# Reading the interface between a minibinder and a UTRA domain

The target comes from a UTRA domain-containing protein of Gammaproteobacteria: DGRLALPPGAQAYRIRRLRYIDGRAVLYCEHYLNPAYFPGILDEDLTQSLTALYAARYGIHYGRVRFDMLPTLLPQQAAAMLKVTYGSPALFITRVNRDQHDRVIDCDLEYWRYDALHIDVEAL

The starting design is an 85-residue minibinder: MRYVLELDALLDKLRAAYDKTLRVTVTSPRGKTSVLDVPVPTFTEDNAMLAIGYAVMDIDDDPDFMGVEVVRARLVDLEDADADD

Computed backbone of the complex, before any changes:
């Protein structure tokens, strides 16, 4: 993913996580981290809040974030992780996070089962 | 039949919210709710996406709301990331 602001062929830490509500997987995440900012992070407890871990161990605090959201059909790997049929509908969210110095530090890919969240918006 | 209001329809609703405060409510199937009021002094798709993104992020970051399983964590080459599962 070029959104991490690394040259083609560069390396990144990839953290794959599943998120559950009542024992049912509803979100599959791929977190891509720029290794220059997170030395040794693969040895940490990655089930905790990553935002808290970044602050506590690395002094990294999120600044600007960019979200892109689109409906999608789940690719084969994400569908397998979520235990649904390949091509099942999902909300695909990407996040590009910058730290307090406006440096791009990670990129998150999120595949939400289409029925995981209900989003309502009201103009006041 | 479920309407998840299609994302396109939700974006159309947000486009009509010019110079307003948006109240974004995110509810999970189990009734967990996050409510966020976002001032949108000038509507753009990016500002609307940001408002929704922060509301979802508030849900996503709650350690008591969603269980976590680490499937795998490793160093990958970006061009080969999906091949190393």
């Amino acid at each position: 993913d070029g959104r991490l602001a690394l040259p083609p062929g560069a390396q990144a830490y990839r953290i794959r996580r599943l998120r559950y509500i009542d024992g049912r997987a509803v979100l599959y995440c791929e977190h891509y981290l720029n290794p220059a900012y997170f030395p040794g992070i693969l040895d940490e407890d990655l089930t905790q809040s990553l935002t808290a871990l970044y602050a506590a161990r690395y002094g990294i605090h999120y600044g600007r974030v960019r979200f892109d959201m689109l409906p999608t059909l789940l690719p084969q790997q994400a569908a397998a992780m979520l235990k649904v049929t390949y091509g099942s509908p999902a909300l695909f969210i990407t996040r590009v996070n910058r730290d307090q110095h406006d440096r791009v530090i990670d990129c998150d890919l999120e595949y939400w089962r289409y029925d995981a969240l209900h989003i309502d918006v009201e103009a006041l | 039949m479920r309407y998840v209001l299609e994302l396109d329809a939700l974006l159309d609703k947000l486009r009509a919210a010019y110079d307003k405060t948006l109240r974004v409510t995110v509810t999970s199937p189990r009734g967990k709710t996050s409510v966020l009021d976002v001032p949108v002094p000038t509507f753009t798709e990016d500002n609307a996406m940001l408002a929704i993104g922060y509301a979802v992020m508030d849900i996503d970051d709650d350690p008591d709301f969603m269980g976590v399983e680490v499937v795998r964590a490793r160093l990958v080459d970006l061009e080969d990331a999906d091949a190393d599962d």

All structures and binding outcomes described here come from computation, and none has been measured.

## The two strand edges and the face between them

The binder pairs with two target strands through backbone hydrogen bonds. Its strand 2 runs beside target H118 to L124, and its strand 4 beside target A10 to Y20. Between them, binder helix 2 lies across a face that combines hydrophobic target residues F67, M69 and W112 with charged target residues R19, R95 and E110.

Each candidate is built on the best design so far, initially the starting design, and compared with it. Residues belong to the binder unless labelled as the target's.

## Helix 2, strand 2 and the loops

R30N+I52M has a neutral predicted effect and is not kept. In a loop, R30 forms a salt bridge with target D22, whereas the uncharged N30 rests against target I21. In helix 2, I52 touches target M69 and I119, and methionine retains only the first. New contacts nearby, including M49 with target F67, may offset these losses.

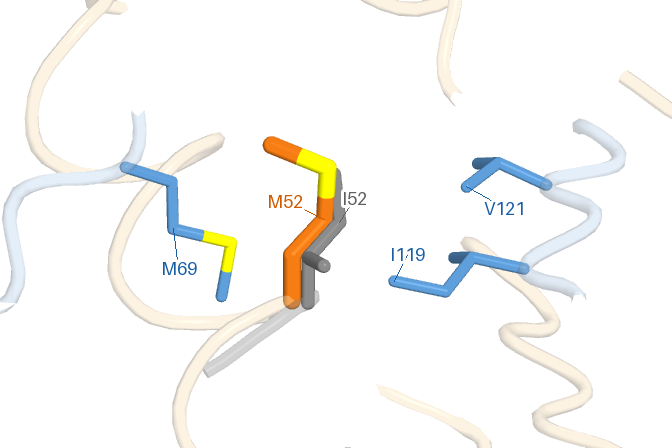
I52M beside target M69, I119 and V121, with the old side chain in gray, the new one in orange and target residues in blue. Only one of the repeated predictions is pictured each time, with dashes for its possible hydrogen bonds; the discussion ignores those that don't recur across predictions.

D82R+D84R performs about as well in silico as the starting design, which stays in place. In the C-terminal tail, D82 has no stable partner and D84 only grazes target R14. Neither arginine settles on the target, which probably explains why reversing both charges matters so little.

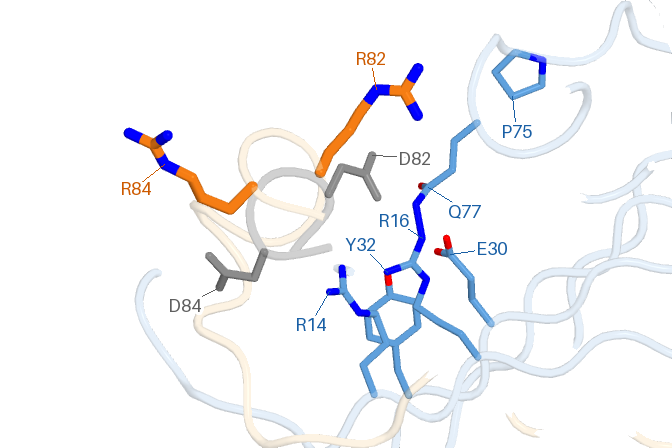
D82R+D84R, with target R14, R16, E30 and Y32.

For D60G, the predicted effect is neutral, so aspartate stays. This helix 2 residue forms salt bridges with target R19 and R95 but also sits near the negative target E110. Glycine keeps only the backbone hydrogen bond to target R19. Attraction and repulsion disappear together and may roughly cancel.

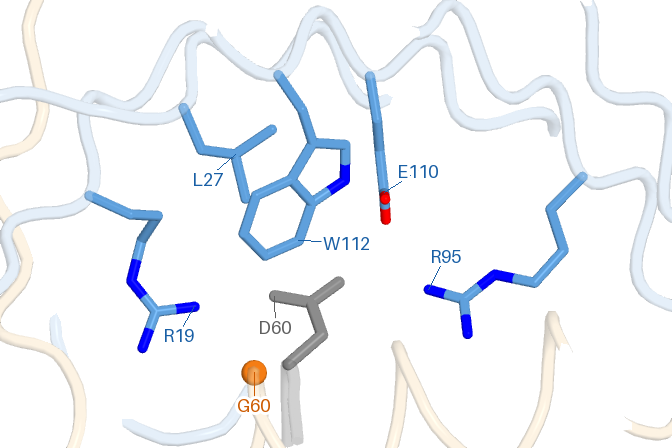
D60G among target R19, R95, E110 and W112.

R23Y+D84N comes out level in silico and is set aside. On strand 2, tyrosine does what arginine does, pairing with the backbone of target E122 and leaning on target L124. Such pairing needs no particular side chain. In the tail, N84 gives up only a faint contact with target R14.

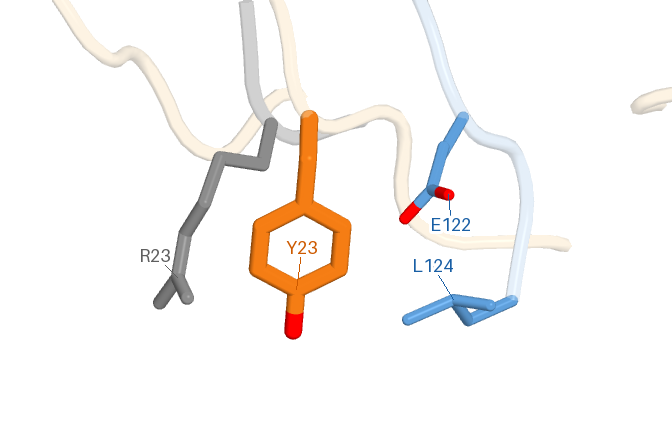
R23Y next to target E122 and L124.

## Strand 4 and the tail

E69Y underperforms in silico and is dropped. E69, on strand 4, pairs with the backbone of target L18 and hydrogen-bonds to target Y20. The variant cannot be placed reliably on the target, so its contacts are unknown. A bulky ring may be a poor replacement for the flexible, hydrogen-bonding glutamate.

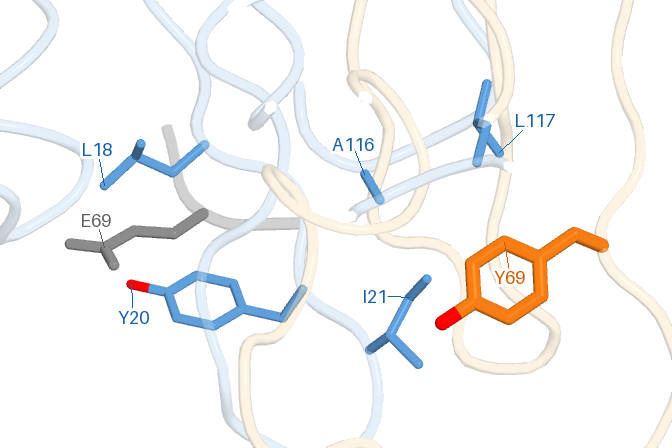
E69Y, with the variant laid onto the earlier design's pose near target L18, Y20 and I21.

D85T leaves the prediction essentially unchanged and is not adopted. The terminal aspartate just brushes target Q77, and threonine finds no lasting partner, consistent with a tail that contributes little.

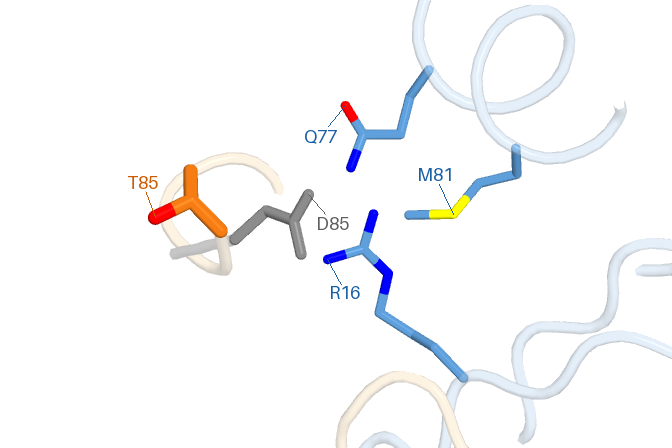
D85T, with target R16, Q77 and M81.

The predicted effect of G67M+V70Q is negative, and both substitutions are discarded. On strand 4, G67 makes backbone hydrogen bonds to target R19 and Y20, while V70 nestles against target R17, L46 and T47. No dependable pose emerges for this candidate. Methionine could crowd a place suited to glycine, or polar glutamine could spoil the valine's packing, but their effects cannot be separated.

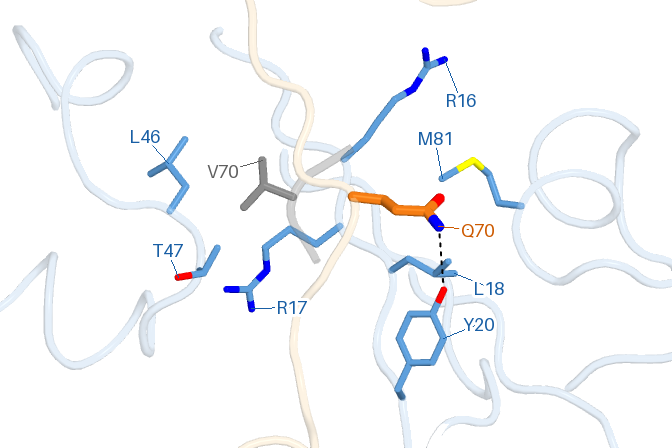
V70Q near target R17, L46 and T47.

With L78Q, the predicted effect is neutral, and leucine remains. At the end of strand 4, L78 contacts target L6, A10 and A12 and pairs with the backbone of target A10. Glutamine only skims that region, suggesting that this end of the strand can loosen at little cost.

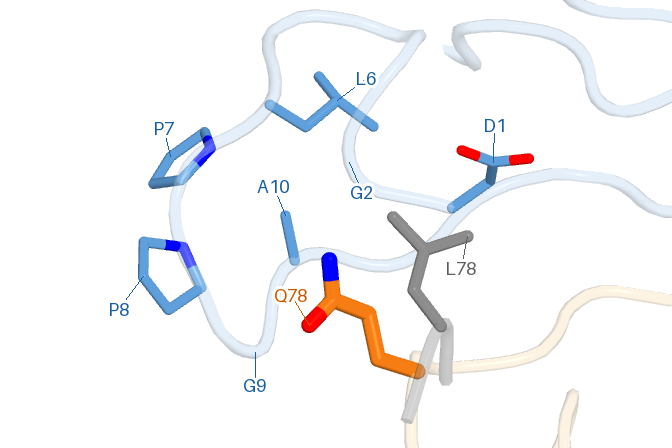
L78Q beside target L6, P8, G9 and A10.

## Helix 2 and the C-terminal segment

V56L+D60K outperforms the starting design in silico by a wide margin and becomes the best design so far. Both positions lie in helix 2. L56 keeps the valine's contact with target W112, using a larger hydrophobic side chain. K60 retains the backbone hydrogen bond to target R19 and forms a salt bridge with target E110, where aspartate faces a like charge. Its long side chain also lies against target L27 and W112.

The exchange costs the old salt bridges and puts a positive charge near target R95. Since D60G is neutral, simply removing the acid seems insufficient. The gain may come from lysine's charge and reach, leucine's bulk, or both, as neither substitution is tested alone.

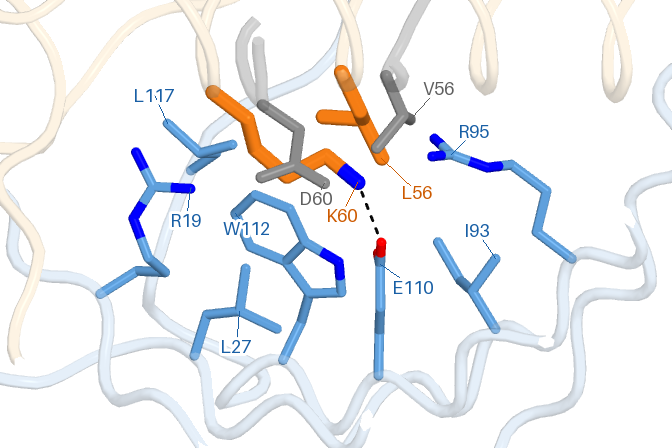
V56L+D60K among target R19, L27, R95, E110 and W112.

On this new background, D77T is neutral in silico and is not retained. Strand 4 trades the aspartate's hydrogen bond to target Q11 for a threonine contact with target G9, apparently an even exchange.

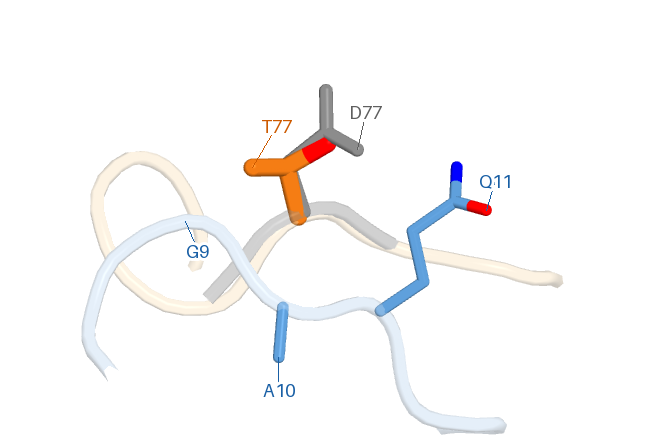
D77T alongside target G9, A10 and Q11.

D80T makes no appreciable predicted difference and is left out. D80, in the tail, touches target P8, while threonine holds no stable contact. Neighbouring E79 takes up target P8 and hydrogen-bonds to the backbone of target G9, perhaps compensating.

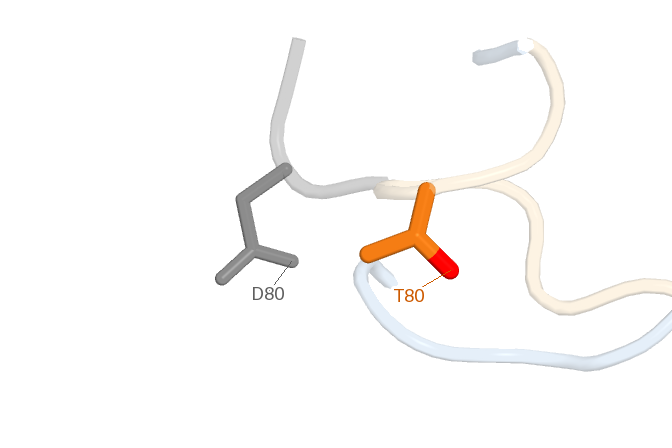
D80T, with the old binder laid onto the new pose and no target residue close enough to draw.

G53I roughly matches the best design so far in silico, so glycine stays. In helix 2, G53 scarcely reaches target F67 and M69, and isoleucine packs against both. However, L50 and Y54 lose target F67, and I52 loses target M69. The added bulk seems to redistribute packing without improving it.

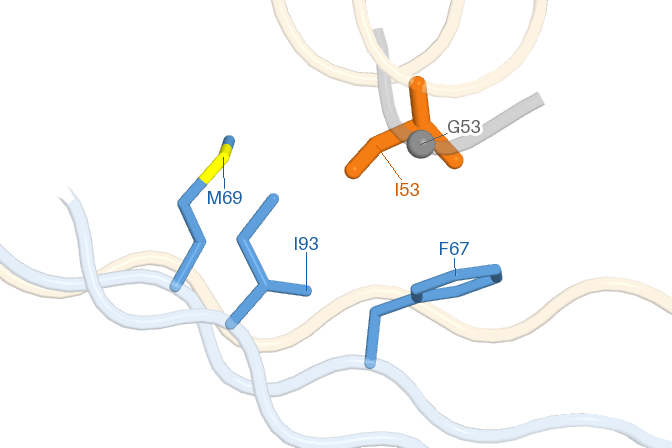
G53I facing target F67, M69 and I93.

## Along the binder's strands

T27L+G67W has a strongly negative predicted effect and is rejected. On strand 2, L27 preserves the backbone pairing with target H118 and adds packing against it. On strand 4, W67 still pairs with target Y20 and now rests on it, but loses the glycine's backbone hydrogen bond to target R19. Both candidates that replace G67 underperform in silico, hinting that large side chains disturb this stretch of backbone. Each carries a second substitution, however, so the cause remains uncertain.

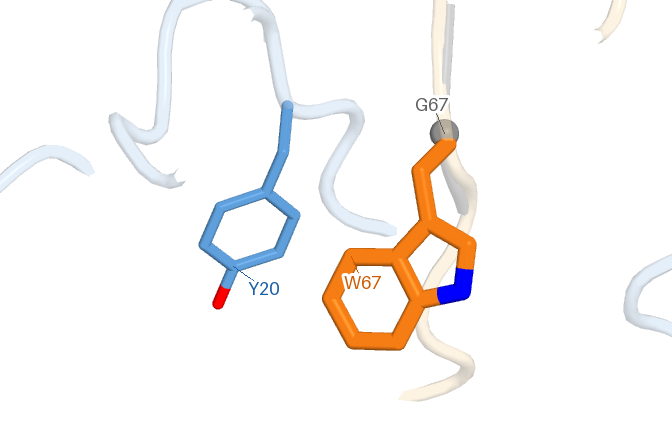
G67W next to target Y20.

The predicted effect of E6S+R30M is neutral, and neither substitution is carried forward. On strand 1, E6 touches target T51 and hydrogen-bonds to target H61, contacts that the shorter serine lacks. M30 lies against target D22 much as arginine does. The lost interactions appear dispensable, or are balanced by a new hydrogen bond from S28 to target D22.

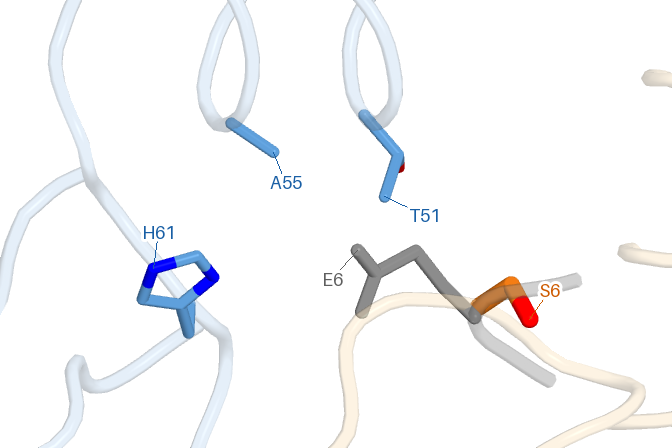
E6S, with target T51, A55 and H61.

T25R+L75R performs on a par with the best design so far in silico and is not kept. On strand 2, R25 adds a salt bridge to the existing backbone pairing with target D120. On strand 4, R75 keeps the leucine's contacts with target Q11 and Y13, loses target A12 and gains a hydrogen bond to target Y13. New polar contacts must repay the cost of shedding water, which may be why these bring no predicted gain.

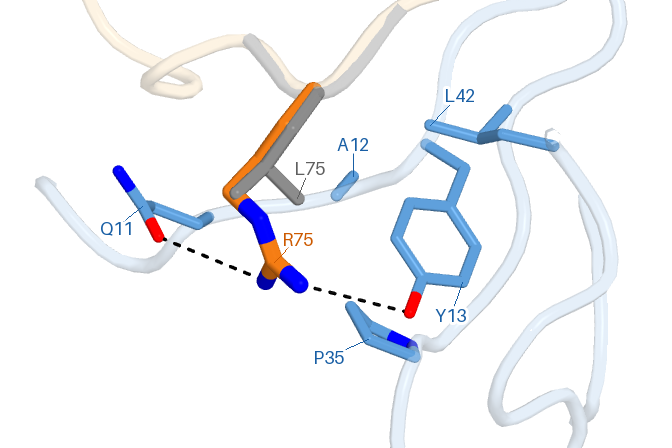
L75R near target Q11, A12 and Y13.

V68S is neutral in silico, leaving valine in place. On strand 4, V68 sits against target R17, R19 and T47. Serine still touches the latter two and hydrogen-bonds to target R17 and the backbone of target T47, so this partly polar site seems to accept either small residue. Elsewhere, R2 gains contacts with target D68 and L70, while helix 2 loses some packing.

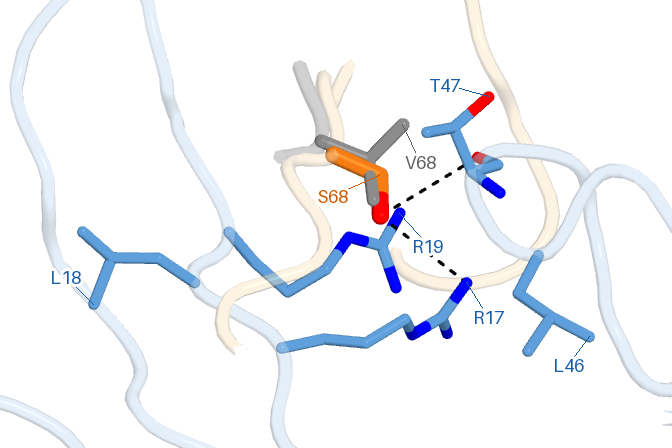
V68S among target R17, R19 and T47.

L7G outperforms the best design so far in silico and takes its place. L7, on strand 1, has no persistent target contact, whereas glycine pairs with the backbone of target V65. R2 gains a salt bridge with target D68 and contact with target L70, though it nears the like-charged target R3, and I52 and Y54 lose some packing. Similar R2 gains accompany the neutral V68S, so they are unlikely to explain the result alone. More plausibly, removing the side chain lets strand 1 settle against the target's strand edge.

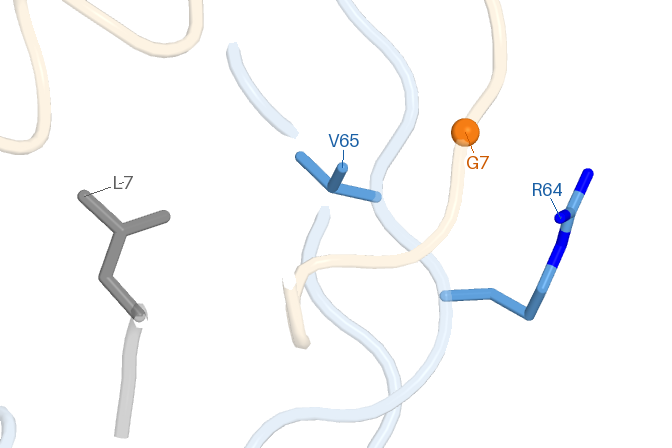
L7G beside target R64 and V65, with the old binder laid onto the new pose.

## The whole interface

The best design overall carries L7G+V56L+D60K and far outperforms the starting design in silico: MRYVLEGDALLDKLRAAYDKTLRVTVTSPRGKTSVLDVPVPTFTEDNAMLAIGYALMDIKDDPDFMGVEVVRARLVDLEDADADD

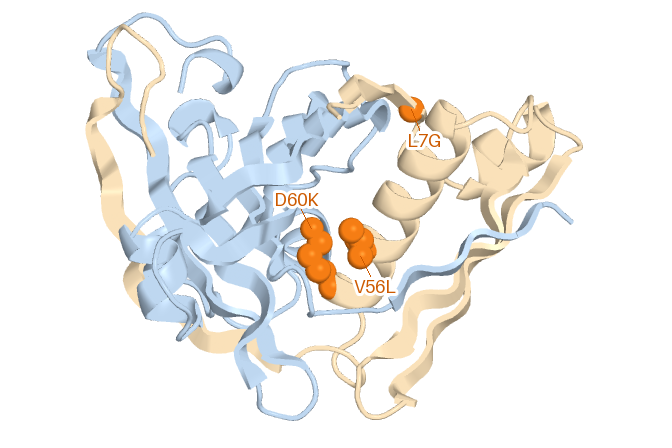
The final complex, with the target in pale blue, the binder in pale orange and the side chains that differ from the start as orange spheres.

The predictions favor a binder that pairs its backbone with this target's strand edges. In the confidently modelled final complex, strands 2 and 4 keep their pairings, while Y3, L5, G7 and A9 bond with target M69, F67, V65 and G63, respectively. Glycine is preferred to leucine at position 7.

On helix 2, the favored combination is leucine at 56, against target W112, with lysine at 60, long enough to pack there too and charged to complement target E110. Hydrophobic M49, L50 and M57 cover target M69 and F67.

On strand 4, the predictions support keeping glycine at 67, glutamate at 69 and a compact hydrophobic residue at 70, although only position 69 is tested alone. They argue against tyrosine at 69 and, less directly, against bulk at 67 or glutamine at 70. Changes to the tail and extra polar contacts along the strands offer little predicted benefit.